Interviewer: The target is an HD domain-containing protein, from a family named for its conserved histidine and aspartate residues, and the sequence shown may be just one domain of it. The binder is a 73-residue minibinder. What does the site look like?
Target sequence: MDKDYILKIFPEIDEIKNRDLSEGVIRAWLLGIEMGGWKEIEDIPFTLLIPTEKSLIEHTRSVTQMAMAIARVKKELNWDYIVAGGLVHDVGKLLEYEWRDGKFMKSLYGRLVRHPVSGYHLCLQAGLPLEIAHIVVAHSEEGEKVSRSPEAIVIHHCDFTDFEIEKVRV
Starting binder sequence: MTLLERFQSELAGLSDEQNRKDFARLALMAYEAAVEAKNGGPILDPDMDPSDLDEVSPEDRREFLEAAYEAMQ

Predicted complex (target, then binder):
Amino acid sequence: MDKDYILKIFPEIDEIKNRDLSEGVIRAWLLGIEMGGWKEIEDIPFTLLIPTEKSLIEHTRSVTQMAMAIARVKKELNWDYIVAGGLVHDVGKLLEYEWRDGKFMKSLYGRLVRHPVSGYHLCLQAGLPLEIAHIVVAHSEEGEKVSRSPEAIVIHHCDFTDFEIEKVRV
Amino acid sequence: MTLLERFQSELAGLSDEQNRKDFARLALMAYEAAVEAKNGGPILDPDMDPSDLDEVSPEDRREFLEAAYEAMQ
């Protein structure tokens, strides 16, 4: 899996205006794939806690597209932070999950270091700015202990909206 | 690779000392949230399973805590 593959699965990357941010998003996913030892990622579920067919990739795109719709209305939001932040918000699941014995499950590391925290690390190692790493660590429960930026607020609510809709459908 | 080896490798991947301290602090904060949830505290993220902590040995937890605490210094 290379840069062209990441661009294919996430066409929303082309909506990022700052080239350094779009390249950082690609690097974060490629780093997570390498560190997680993944040979393929399209079947990774977005969560292990409900019986869903929705993949990590589908969830990531849904959250990003919802956040973009909000940013078209609330123009004070940083467009690039919304798109980049949405695309990397769950990238830490590449370290949180593993394929073992014919099923997806929590890795030993992921049982202790949740995806908002490992995703924060992936963002920084990929050279993404602190504003993007903040969205990632703050989008979930960890974010209740910090002041969320406007963009983190949007990603947080879009993430929970996607999860809760899926939860009532399954 | 062990849990400690993975965590130390991730710390070493951050060249900036403040970023290492912040990552370690965030990892400890997440651990404390997992402990609170396991002990009947609130679960604010529907994608969190408090039983995950039970599958981490006391030795692995202790080594993680020591490494994170040291990195915060």

Designer: The site is mostly helical, with a few loops and strand residues. One part is greasy and aromatic, with the target's Tyr109, Leu112, Val117, Tyr120 and Leu124. Another is charged: Lys93, Lys106, Arg111 and Arg114 are positive, while Glu141, Glu142 and Glu144 are negative. The starting binder sets Leu3, Leu14, Phe23 and Phe64 against the greasy part and Asp45, Asp47 and Asp52 against the positive charges. Both the structures and the verdicts here are a prediction model's reading of the interface, not laboratory findings.

Interviewer: The first trial combines L3F, on the binder's helix 1, with M48I, in a loop. What happens?

Designer: The predicted effect is strongly negative, so neither substitution is kept. The binder's Leu3 touches the target's Leu108, Tyr109 and Leu112; Phe3 loses Leu108 and picks up Val113. Ile48 keeps Met48's contact with Arg114 and adds Glu141, while the binder's Asp47 loses Phe163. Perhaps the bulkier ring fits poorly where leucine sat, but the pair can't be separated.

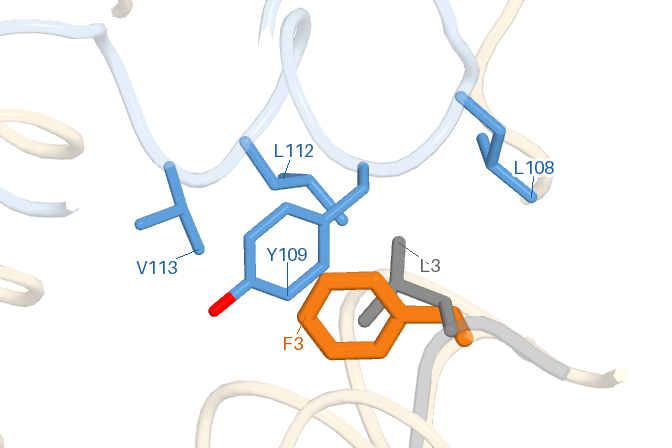
L3F beside the target's Leu108, Tyr109, Leu112 and Val113, with the old side chain in gray, the new one in orange and the target's residues in blue. Only one of the repeated predictions is pictured each time, with dashes for its possible hydrogen bonds; the text follows the consensus of the predictions, so the two can differ.

Interviewer: Next is D22F alone, on helix 2, beside the target's Tyr120.

Designer: The modelled interaction gets much weaker, and Asp22 stays. Yet Asp22 hardly meets Tyr120 in the best design so far, whereas Phe22 rests against it, and the binder's Met48 gains Glu141. The contacts don't explain the drop. An extra aromatic contact is evidently no guarantee of a better prediction.

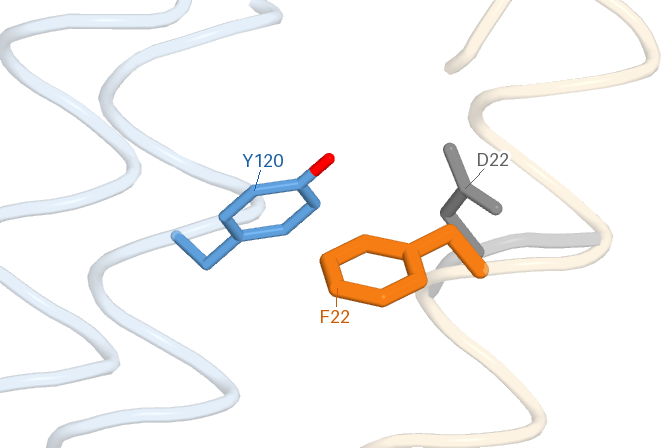
D22F next to the target's Tyr120.

Interviewer: Then V56P, in a loop, together with R61L, on helix 4.

Designer: Again the predicted effect is strongly negative, and both are dropped. Val56 had been touching the target's Arg111, and Arg61 was only just within reach of Leu112. With the two substitutions, the model no longer settles on a trustworthy placement, so there are no new contacts to read. Proline's rigidity may disturb the loop, though R61L could share the blame.

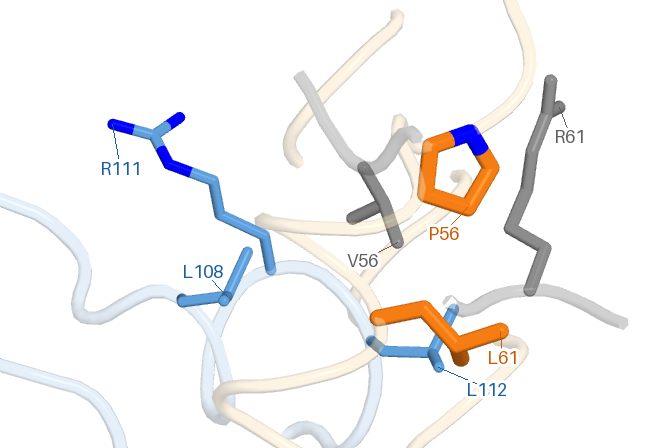
V56P and R61L, laid onto the earlier design's pose, near the target's Leu108, Arg111 and Leu112.

Interviewer: L26Y is tried by itself, in the middle of helix 2. Does a larger, aromatic side chain suit that spot?

Designer: It does here: the predicted effect is positive, and Tyr26 is carried forward. Leu26 touches the target's Tyr120 and Val137; Tyr26 keeps both and adds Val117. The binder's Asp22 and Phe23 also come into contact with Tyr120. The likely reason is that tyrosine's larger ring covers more of this greasy, aromatic patch.

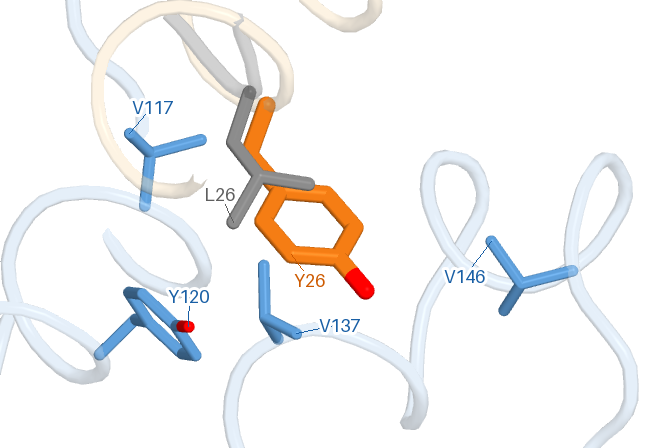
L26Y among the target's Val117, Tyr120, Val137 and Val146.

Interviewer: The next trial pairs R6Q, on helix 1, with L44K, in the loop near the target's glutamates.

Designer: The modelled interaction gets stronger, and both substitutions join the best design so far. Arg6 loses its side chain's hydrogen bond to the backbone of the target's Met35, though Gln6 still touches Tyr109. Lys44 keeps the hydrogen bond from its own backbone to Glu141 and forms a salt bridge with Glu144. A positive charge beside these glutamates is a plausible source of the gain, but R6Q's share is unknown.

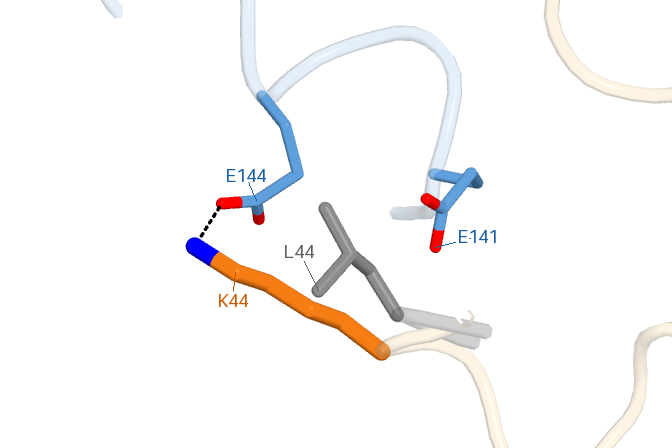
L44K facing the target's Glu141 and Glu144.

Interviewer: Now Y26W and A30E, both on helix 2. Tryptophan is bigger still, and glutamate brings a charge.

Designer: The predicted effect is negative, and Tyr26 and Ala30 remain. Trp26 leaves the target's Val117 and Tyr120 for Glu142, Gly143 and Val146, keeping only Val137. Glu30 gains a salt bridge with Arg114 and a hydrogen bond to Ser140, but also sits against Glu142. Meanwhile the binder's Lys44 loses its backbone hydrogen bond to Glu141 and its contact with Glu144, and Asp45 loses its hydrogen bond to Ser140. The new bonds may simply not repay those losses.

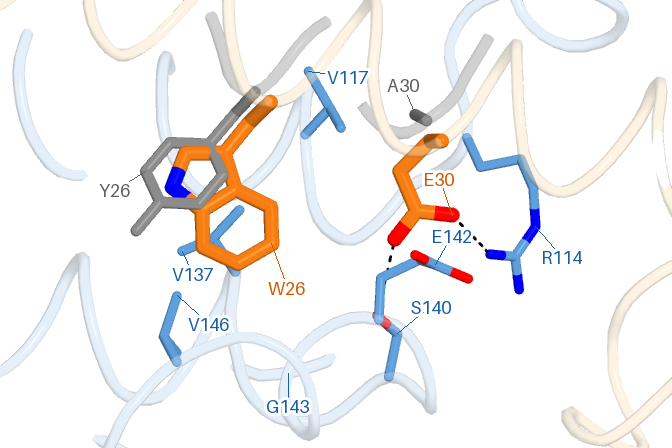
Y26W and A30E near the target's Arg114, Val117, Val137, Ser140, Glu142, Gly143 and Val146.

Interviewer: Three substitutions come next: Q6E on helix 1, L53M on helix 3 and F64V on helix 4.

Designer: The modelled interaction gets much weaker, and none is adopted. Glu6 still touches the target's Tyr109, and residue 53 stays at the fringe near Arg111. Val64 still reaches Leu112, but the binder's Leu3 and Tyr31 both lose that residue. Valine is smaller than phenylalanine, so it may fill the area around Leu112 less well, though three changes came together.

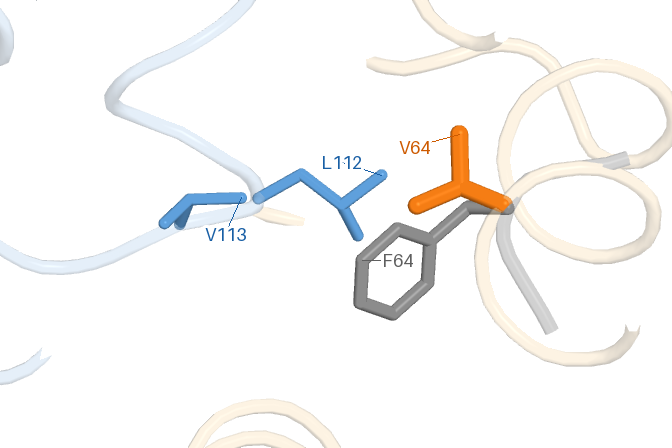
F64V near the target's Leu112 and Val113.

Interviewer: What about L14H, in a loop, with F64K?

Designer: The predicted effect is strongly negative, and the best design so far is unchanged. Leu14 touches the target's His121 and Leu124, and Phe64 touches Leu112. The variant has no dependable predicted pose, so its contacts can't be compared. Both substitutions put a more polar side chain against greasy neighbors, which may be the trouble, but the trial can't say which matters more.

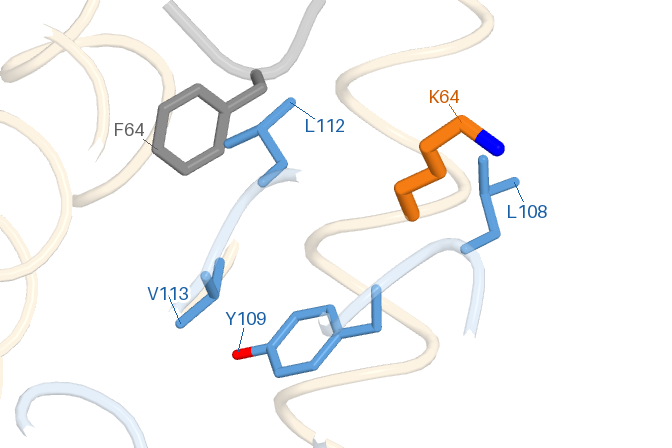
F64K, laid onto the earlier design's pose, near the target's Leu108, Tyr109, Leu112 and Val113.

Interviewer: Another trio: L14F, Y26T and Y31K, the last two on helix 2.

Designer: The modelled interaction is far weaker, and all three are set aside. Tyr26 touches the target's Val117, Tyr120 and Val137, and Tyr31 touches Leu112. Once more the model is unsure how the binder docks. Y26T and Y31K remove two aromatic rings from greasy surroundings, a possible cause, but L14F can't be cleared.

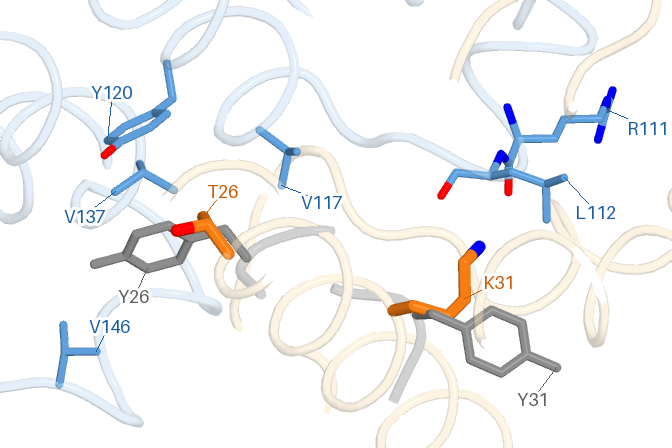
Y26T and Y31K near the target's Arg111, Leu112, Val117, Tyr120, Val137 and Val146.

Interviewer: D45L stands alone, in the loop that faces the target's Arg114.

Designer: The predicted effect is strongly negative, and Asp45 stays. It holds a salt bridge with the target's Arg114, a hydrogen bond to Ser140 and one from its own backbone to Glu141. Leu45 still touches Arg114 and Glu141 but loses all three bonds, and the binder's Lys44 loses its salt bridge with Glu144. Leucine has no charge to offer Arg114, which probably accounts for much of the drop.

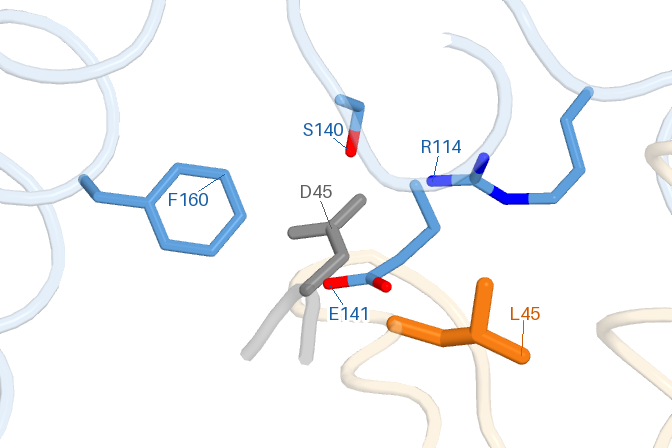
D45L beside the target's Arg114, Ser140, Glu141 and Phe160.

Interviewer: Next, L3M on helix 1 goes with P46V in the loop. Both swap one greasy side chain for another.

Designer: The modelled interaction gets weaker, so Leu3 and Pro46 are kept. Met3 touches the same target residues as Leu3, and Val46 keeps Phe160 and Phe163 while adding Glu164. The contacts at the two positions don't explain the result. Elsewhere, the binder's Asp52 loses its salt bridge with Arg111, which may contribute.

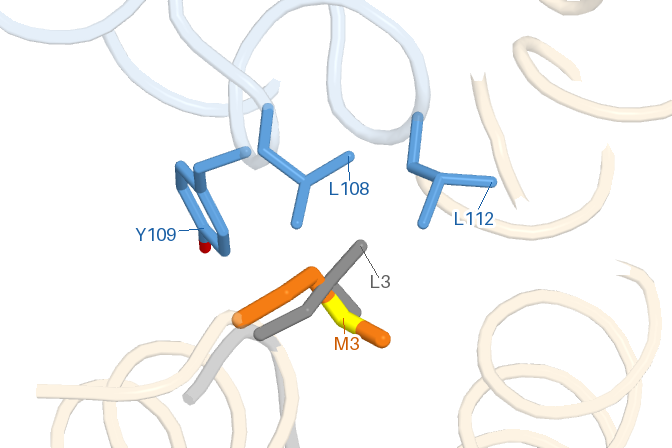
L3M against the target's Leu108, Tyr109 and Leu112.

Interviewer: N19H, A30G and A33V all fall on helix 2. How do they fare together?

Designer: The predicted effect is positive, and all three enter the best design so far. His19 keeps Asn19's contact with the target's Leu124, and Gly30 pulls back from Glu142. Val33 now touches Glu141 and Lys145, and the binder's Met29 gains Glu142, Lys145 and Val146. The larger side chain at 33 may help by covering more surface, but the trial doesn't isolate it.

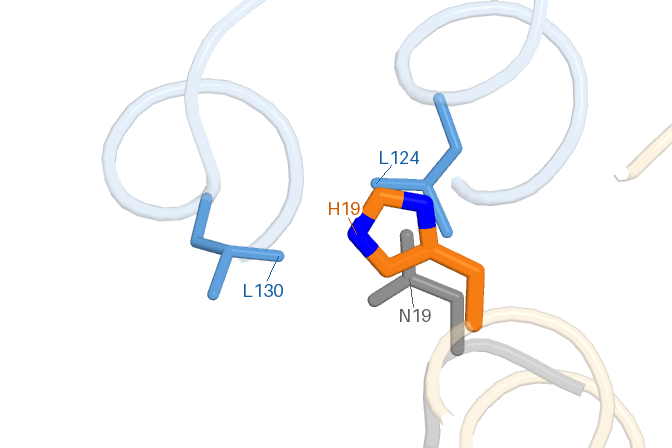
N19H near the target's Leu124 and Leu130.

Interviewer: The same helix is revisited with H19Y and Y26R.

Designer: The predicted effect is neutral, so the best design so far stands. Tyr19 adds the target's Leu130 to Leu124, and Arg26 keeps Tyr26's contacts with Tyr120 and Val137. The binder's Met29, however, loses Val146. Small gains and losses may cancel, or one substitution may offset the other.

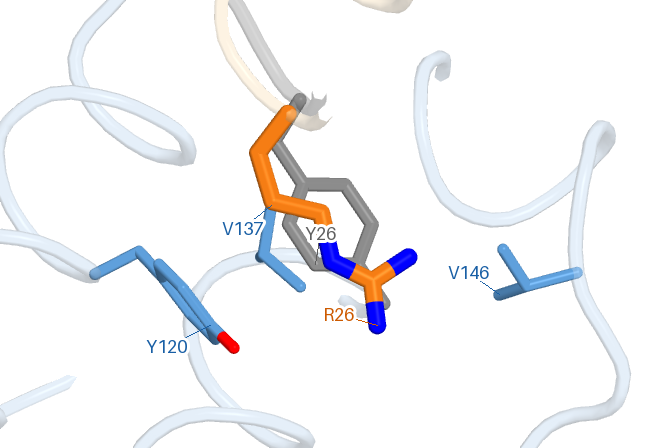
Y26R near the target's Tyr120, Val137 and Val146.

Interviewer: E10F, on helix 1, comes with S51H, on helix 3.

Designer: The modelled interaction is practically unchanged, and neither is adopted. Glu10 gives up its hydrogen bond to the target's Tyr109, while Phe10 adds Leu95 and keeps the backbone hydrogen bond to His121. Residue 51 stays at the edge, near Arg111. Greasy contact may be standing in for the lost polar one.

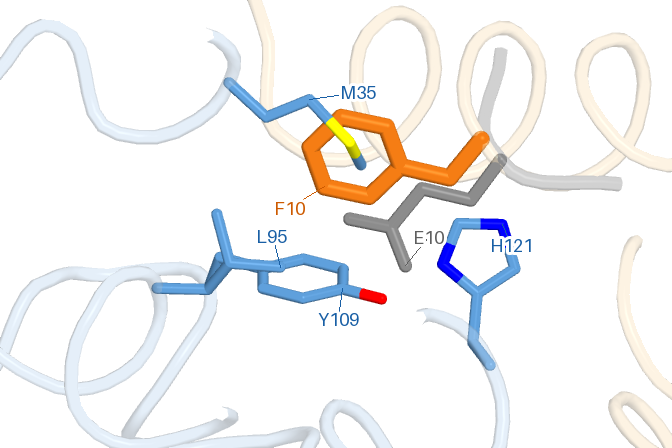
E10F among the target's Met35, Leu95, Tyr109 and His121.

Interviewer: And K44P, on its own, in the loop by the glutamates?

Designer: The predicted effect is strongly negative, and Lys44 stays. Pro44 touches the target's Glu141 but loses the backbone hydrogen bond to it, along with the contact and salt bridge with Glu144. The binder's Asp45 also ends up close to Glu142, a like charge. Proline lacks lysine's positive charge, a likely part of the loss.

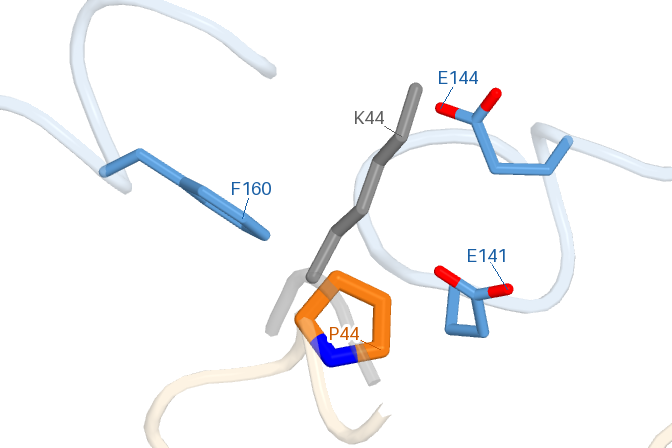
K44P near the target's Glu141, Glu144 and Phe160.

Interviewer: Which design comes out on top overall?

Designer: It is the one that carries R6Q, N19H, L26Y, A30G, A33V and L44K. Its modelled interaction is far stronger than the starting design's, and the model is confident of the interface.
Final binder sequence: MTLLEQFQSELAGLSDEQHRKDFARYALMGYEVAVEAKNGGPIKDPDMDPSDLDEVSPEDRREFLEAAYEAMQ

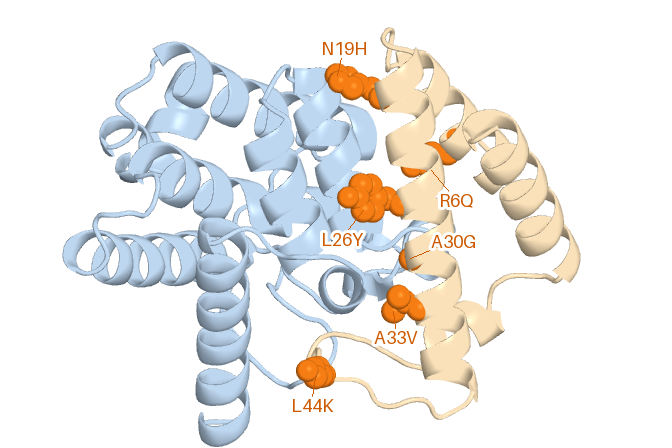
The whole final complex, with the target in pale blue, the binder in pale orange and the side chains that differ from the start as orange spheres.

Interviewer: So what does this target want from a binder?

Designer: The predictions favor matching each part of the site. Near the target's Tyr109 and Leu112, they favor leucine at binder position 3 and phenylalanine at 64; every replacement tried there came with a loss, though always alongside other substitutions. Leucine at 14 looks similar, with the same doubt.

At 26, tyrosine beats leucine in a direct comparison. Arginine is tolerated alongside H19Y, so an aromatic ring isn't strictly required, while tryptophan and threonine appear only in weaker combinations.

The clearest lessons are in the loop. Lysine at 44 suits the target's Glu141 and Glu144, and proline there is best avoided. Aspartate at 45 suits Arg114 and Ser140, and leucine doesn't replace it. Asp47 and Asp52 also form salt bridges, with Lys93 and with Lys106 and Arg111, so keeping them seems prudent, though neither was varied.

Finally, phenylalanine at 22 is worth avoiding despite its added contact. More contact alone doesn't ensure a stronger predicted interaction.